# Shaping a minibinder against a GIY-YIG nuclease family protein

The starting design is a helical minibinder of 77 residues, modelled against a GIY-YIG nuclease family protein from Thermofilum.

Target sequence: MSCVGKAMMPADNVAPSGKGIYILLIVLKSDAKLSSISGKEVTLRAGIYLYLGSAKGPGGLRARVSRHLRREKRVHWHIDRLLAAPGASVAYVVYGETHLPECVLTRPLEELGCRHPLPGFGSSDCKHGCTSHLLECGGGEKDCLEKAVEAFRRNGVTPGVLHVS

Starting binder sequence: PPSLEDRRAVEREAENLPKLELEAEIAILVDAAADRVGIDEAERILMSYAEKLGVSEAKKALIRYVVRSLRKEYASQ

The predicted pose of the binder on its target:
Amino acid sequence: MSCVGKAMMPADNVAPSGKGIYILLIVLKSDAKLSSISGKEVTLRAGIYLYLGSAKGPGGLRARVSRHLRREKRVHWHIDRLLAAPGASVAYVVYGETHLPECVLTRPLEELGCRHPLPGFGSSDCKHGCTSHLLECGGGEKDCLEKAVEAFRRNGVTPGVLHVS
Amino acid sequence: PPSLEDRRAVEREAENLPKLELEAEIAILVDAAADRVGIDEAERILMSYAEKLGVSEAKKALIRYVVRSLRKEYASQ
Repeated sequence: MSCVGKAMMPADNVAPSGKGIYILLIVLKSDAKLSSISGKEVTLRAGIYLYLGSAKGPGGLRARVSRHLRREKRVHWHIDRLLAAPGASVAYVVYGETHLPECVLTRPLEELGCRHPLPGFGSSDCKHGCTSHLLECGGGEKDCLEKAVEAFRRNGVTPGVLHVS
Repeated sequence: PPSLEDRRAVEREAENLPKLELEAEIAILVDAAADRVGIDEAERILMSYAEKLGVSEAKKALIRYVVRSLRKEYASQ
């Protein structure tokens, strides 16, 4: 088991340093009240969510994913507010080294039945007109993980999977 | 302004600069420092320690590049 359940996960549990895109599979155990940058309060119901991100800066996927998995961090982005909510945690990271923008993942996920609970979330400067970079797919963690992997495959990218315990 | 405790935490991490060999390691350090003290104070502390500890000009340039990149990313989304 190189990707899931290995006792050696810390050595194998690191994303590569290349540039790419990723999906955070987020488990939210209780409803979260989020304050948008505009000041509006929205409520995100408990459930399982897929957040789409890119890692094009220094240190690539490794540095960006490492930041998202850090428990205490300054809030810069919508995703930071969500991950700071009580009961929020990342269960998996699905990632792929690619020059493709993360928004390409939205169409396959929509086709697989995922919905955008918060239009505009994480996509305020998206040049491709995506509804949002946060989706909810229904079903359990396994179903959502399979959809995340499939979204990468439909874009010609074979993803890796990081199991976050 | 950042607390004394936060600055001390960043300074303790900055002692690791000589042993960090990979761009990803530098990026992780800069990002974590910025979370504690803000990007401007993180740059000040990390560059001060880079000079104090005698790290290479290449590593100093890498720190500055990472800081500039993070400023740009923080200003978007």

Binder helix 2 lies along the target from the P58–G59 loop, past A63 and S66, to a basic patch containing R67, R70, K73 and R74. Binder helix 4 also meets target P58 and reaches toward H76 and W77.

All structures here are computed, and each outcome reflects a prediction about the interface, not a measured affinity. Every step applies mutations to the binder and compares the result with the running best, initially the starting design.

## Helix 2 and the binder's C-terminus

Step 1 combines A27->G, A32->Q and Q77->A. Predicted binding is greatly reduced. Binder A27 rests against target P58, whereas glycine only grazes target G59 and A63, and binder E23 loses its hydrogen bond to the G59 backbone. Q32 makes weaker contact with target R70 than alanine does, while A77 still meets target W77. Glycine removes a methyl group and tends to loosen helices, so it is a plausible cause, though it is not tested alone.

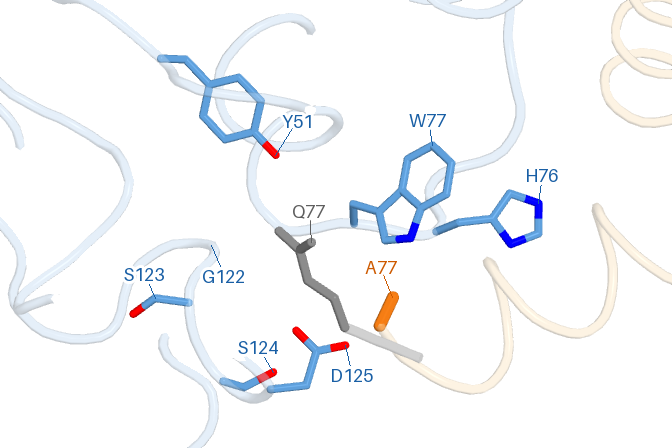
Binder Q77->A near target H76, W77 and D125, with the old side chain in gray, the new one in orange and target residues in blue. Throughout, dashed lines are the polar contacts of just the one model drawn; a bond that most other predictions lack is treated as absent in the text.

Step 2 makes E23->I and A24->L. The modelled interface deteriorates sharply, and the binder can no longer be placed reliably. Originally, binder E23 lies against target P58 and hydrogen-bonds to the G59 backbone, while A24 sits against target G59 and R62. Isoleucine has no side-chain group for that bond, and leucine may be too large for the space.

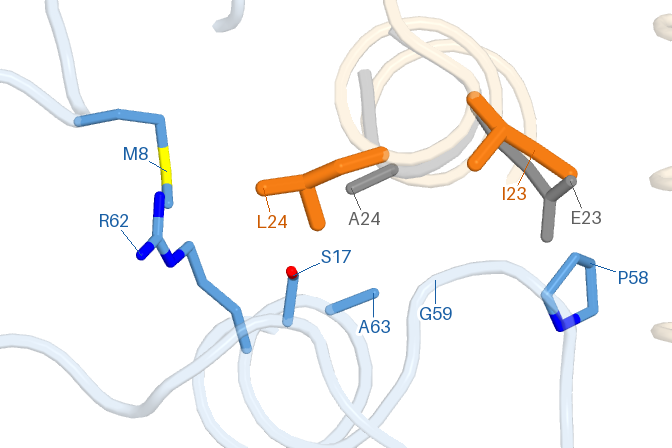
Binder E23->I and A24->L beside target P58, G59 and R62.

Step 3 introduces D35->P, Y74->N and S76->P, for a large predicted loss. The binding arrangement is again uncertain. Proline cannot replace the salt bridges from binder D35 to target R67 and R70, and asparagine offers less surface than binder Y74 presents to target H76. Binder S76 only skims target W77 and D125, but a proline here, as at 35, may disturb its helix.

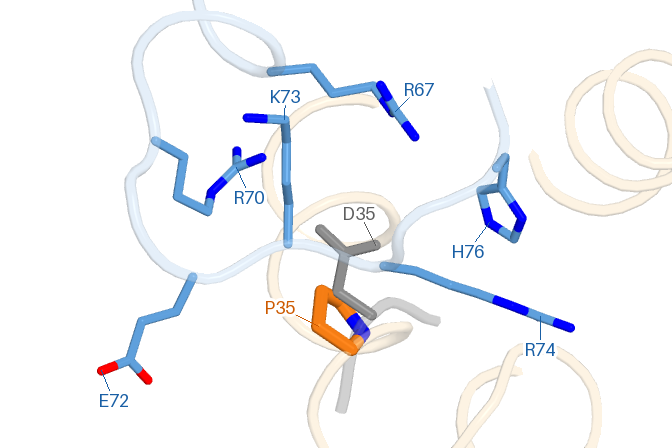
Binder D35->P among target R67, R70, K73 and R74.

## The arginine-rich face

Step 4 makes the conservative mutations D35->E and V66->I. Predicted affinity is lower. Binder E35 keeps the salt bridge to target R67 and the hydrogen bond to the R74 backbone, but loses the salt bridge to R70. Binder I66 touches target P58, as valine does. The shorter aspartate may position its charge better between the arginines, although extra bulk at 66 could also matter. The starting design remains the running best.

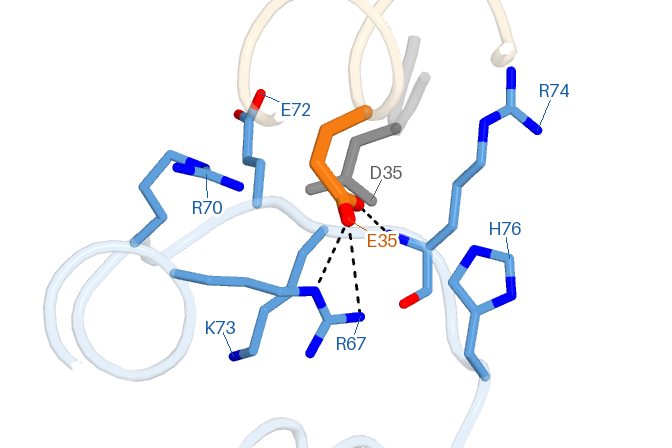
Binder D35->E with target R67, R70 and R74.

Step 5 combines L22->E, D31->W and A32->F. The modelled interface improves, and this variant becomes the running best. Binder L22 hardly reaches target R62, but glutamate forms a salt bridge with it. W31 gives up the aspartate's salt bridges to target R67 and R70 and lies against R64, R67 and W77. F32 keeps contact with target R70 and extends to C3, whose backbone now hydrogen-bonds to binder E13. Binder A34 loses a backbone hydrogen bond to target R74. Aromatic rings pack well against arginine side chains, but the gain belongs to the mutations as a group.

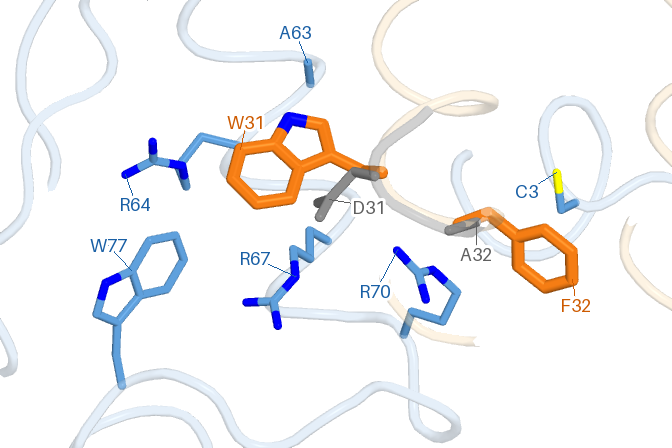
Binder D31->W and A32->F near target C3, R64, R67, R70 and W77.

Step 6, E13->K with R36->K, is predicted to be neutral and is not carried forward. Binder K13 loses the glutamate's contacts with target S2 and C3, while K36 preserves the arginine's salt bridge to target E72. The newly formed E13 contacts therefore appear dispensable.

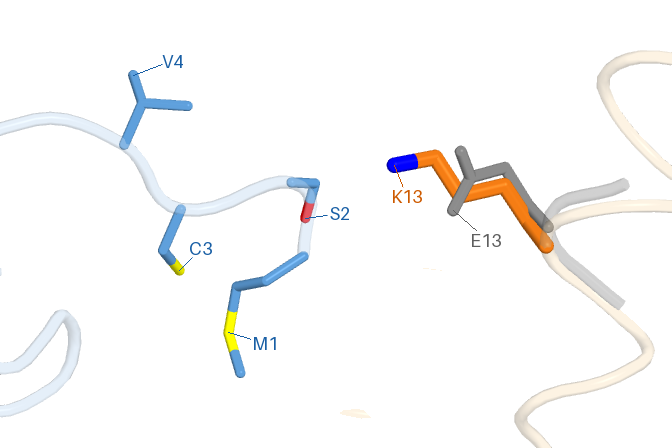
Binder E13->K beside target M1, S2, C3 and V4.

Step 7 makes W31->S and R44->N. Predicted binding is improved, and both mutations enter the running best. Binder S31 gives up the tryptophan's contacts with target R64, R67 and W77, and hydrogen-bonds to R70 through both side chain and backbone. The backbone bond from binder A34 to target R74 returns. Neither residue at binder position 44 has a lasting target contact, which points to serine as the likelier cause: a small polar group may let helix 2 settle better against the basic patch.

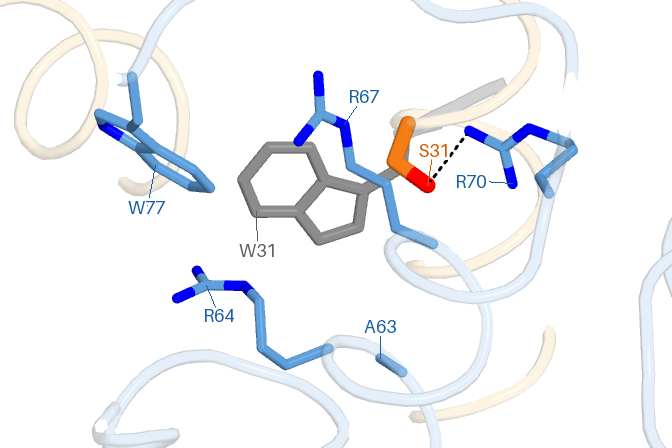
Binder W31->S among target R64, R67, R70 and W77.

## The P58 loop and the target's N-terminus

Step 8 pairs E25->P with R36->K. Predicted binding is unchanged, so the running best stands. Binder E25 lies against target V4, whereas proline only brushes A7. Binder I28 also leaves V4, but E13 and N16 pick up contacts with it, and K36 again pairs with target E72. Proline may be tolerated because position 25 is near the start of its helix, where the missing backbone hydrogen matters less.

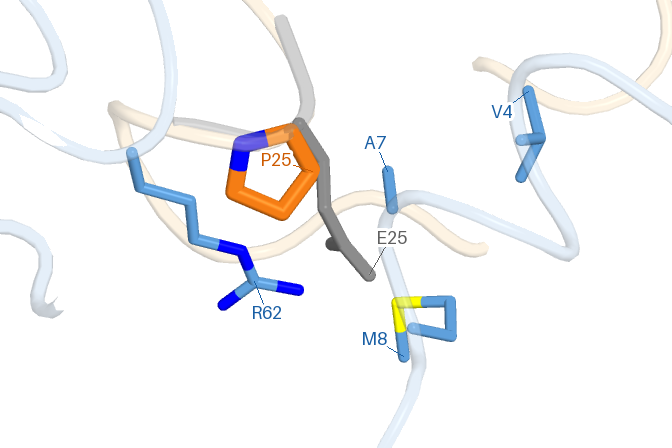
Binder E25->P near target V4, A7 and M8.

Step 9, A27->Q with Q77->K, is predicted to be strongly deleterious and yields no dependable bound structure. Glutamine may crowd the space where binder A27 meets target P58. Lysine replaces the binder glutamine that lies against target W77, bringing positive charge toward an already basic surface. Together with step 1, this suggests that alanine is a good size for position 27, although both steps also alter position 77.

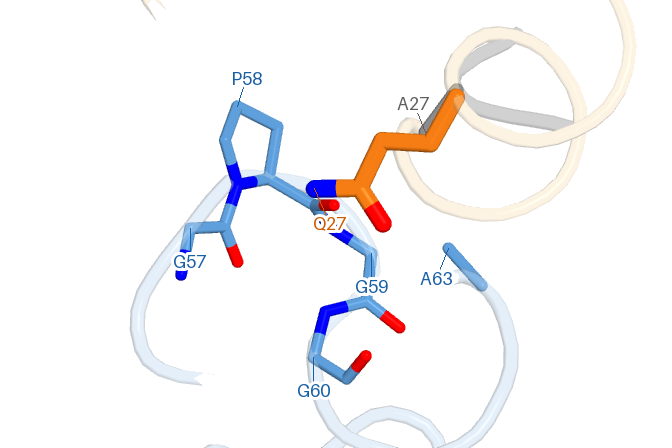
Binder A27->Q near target G57, P58 and G59, with the variant overlaid on the earlier design's pose.

Step 10 introduces A24->Y, E25->A and V37->D. Predicted affinity is much lower. Binder Y24 keeps the alanine's contacts with target G59 and R62 and adds A63, but the salt bridge from binder E22 to R62 disappears. Binder A25 and I28 lose touch with target V4, and position 37 stays at the fringe of target R74. Since the V4 contacts are lost without penalty in step 8, crowding by tyrosine is a more likely explanation than their loss.

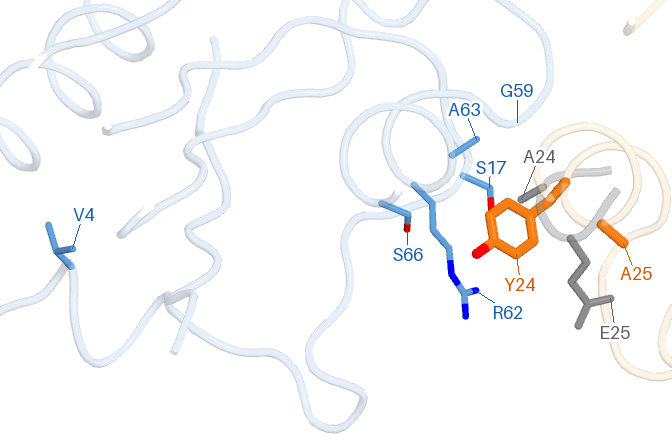
Binder A24->Y and E25->A near target V4, G59, R62 and A63.

## Side chains along the helical bundle

Step 11 makes F32->Y and Y49->L, with no appreciable predicted change, and neither is retained. Binder Y32 meets target C3 and R70 just as phenylalanine does, so either ring seems to serve. Binder position 49 has no persistent target contact before or after, and binder L20 leaves target V4 at no evident cost.

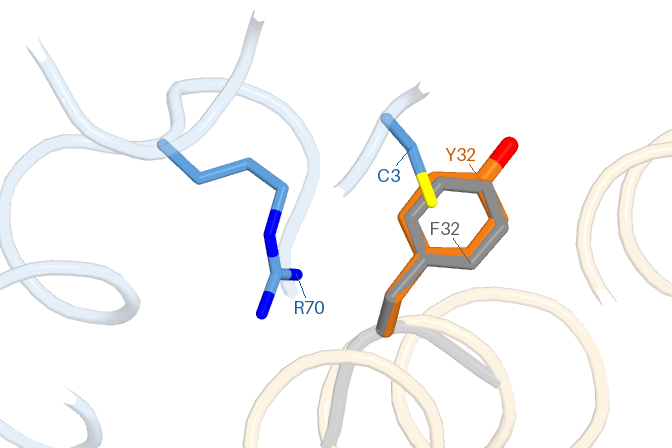
Binder F32->Y beside target C3 and R70.

Step 12 combines F32->K, D35->R and Y74->D. The result is a large predicted loss, with the binder's placement left in doubt. The binder gives up the rings that contact target C3 and R70 (F32) and H76 and W77 (Y74), along with the D35 salt bridges. Lysine and arginine now occupy positions facing the basic patch, where charge repulsion is likely.

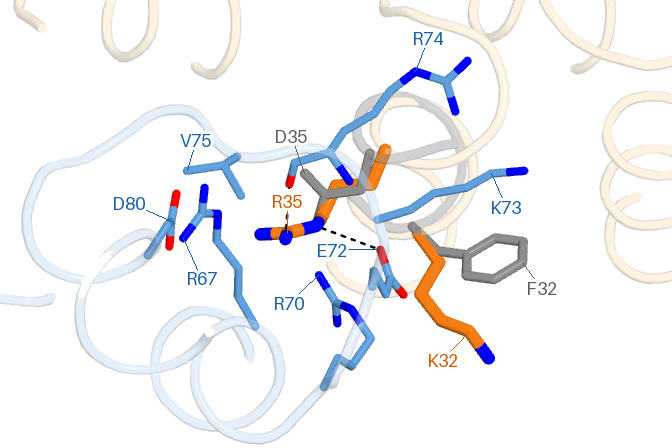
Binder F32->K and D35->R near target R67, R70, K73 and R74.

Step 13 makes N16->S and V66->L. Predicted binding falls steeply. Binder S16 loses only a marginal contact with target S2. L66 still touches target P58, but binder A27 no longer does, and a new hydrogen bond from binder Y74 to target R67 does not compensate. Leucine may displace P58 from its seat between the binder helices, consistent with the predicted loss that accompanies isoleucine in step 4.

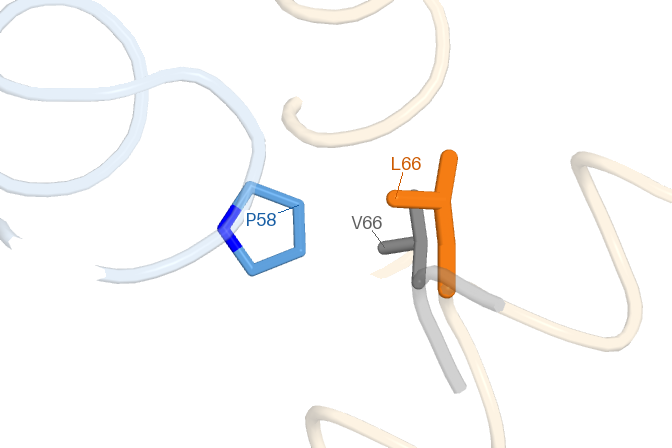
Binder V66->L against target P58.

Step 14, E21->V with N44->R, leaves predicted affinity essentially level and is not adopted. Neither binder position engages the target consistently with either residue. Restoring R44 at no apparent cost supports the inference that S31 accounts for the gain in step 7.

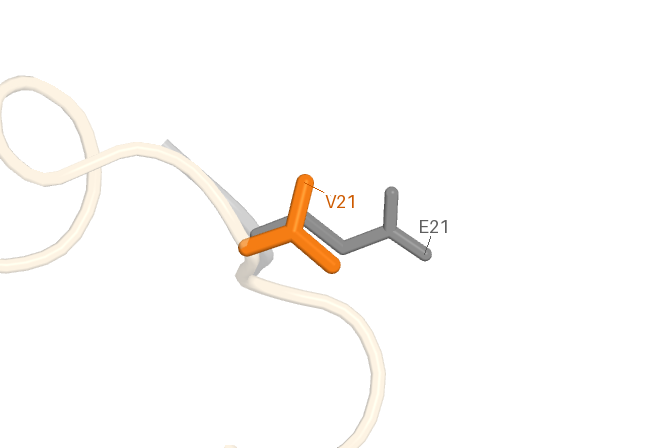
Binder E21->V, with no target residue close enough to be drawn.

Step 15 introduces A24->V, D35->E and S76->K. The modelled interface deteriorates severely. Binder V24 adds contacts with target M8 and S17, but the salt bridge from binder E22 to R62, the hydrogen bond from E23 to G59 and the contact of I28 with S66 all vanish. E35 again fails to form the salt bridge to target R70. Binder position 76, previously just grazing target D125, gains a backbone hydrogen bond to W77. As in step 10, a larger residue at 24 appears to add contacts at its neighbours' expense.

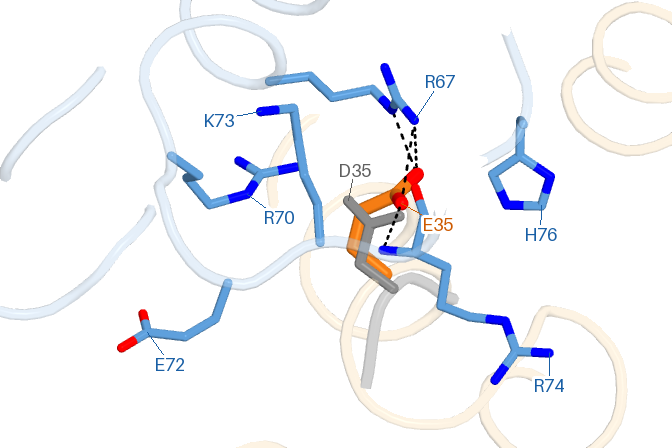
Binder D35->E beside target R67, R70, K73 and R74.

## What the target asks of a binder

The best design overall comes from step 7 and differs from the start by L22->E, D31->S, A32->F and R44->N. Its interface is modelled with confidence, and its predicted binding is much better than the starting design's.

Final binder sequence: PPSLEDRRAVEREAENLPKLEEEAEIAILVSFAADRVGIDEAENILMSYAEKLGVSEAKKALIRYVVRSLRKEYASQ

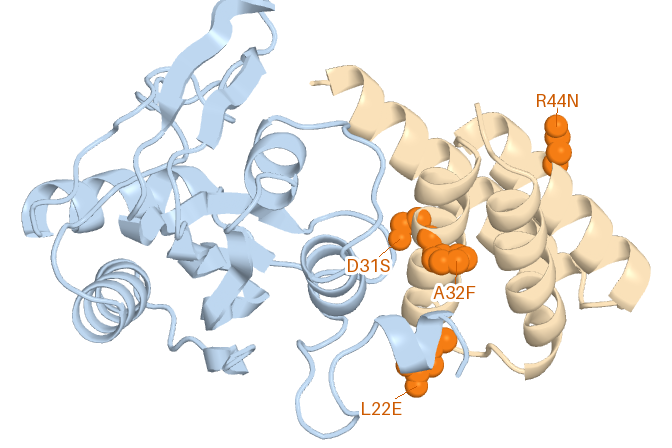
The final complex, with the target in pale blue, the binder in pale orange and side chains that differ from the start as orange spheres.

Around target P58, G59 and R62, the predictions favor a close fit: alanine at binder positions 24 and 27, valine at 66, and glutamates at 22 and 23 for the salt bridge to R62 and the hydrogen bond to the G59 backbone. Binder I28, Y65 and S69 complete this surface but are never varied.

At the basic patch, the predictions favor aspartate at binder position 35 to bridge target R67 and R70, serine over tryptophan at 31, and phenylalanine or tyrosine at 32. Either arginine or lysine at binder position 36 pairs with target E72, while binder Y74 covers target H76 and W77. Binder positions 13, 21, 44 and 49 appear permissive.

The predictions argue against added bulk at binder positions 24, 27 and 66, glycine at 27, positive charge at 32 and 35, and glutamate or proline at 35. Because every step changes several residues, these preferences remain inferences, best supported where they recur in different combinations.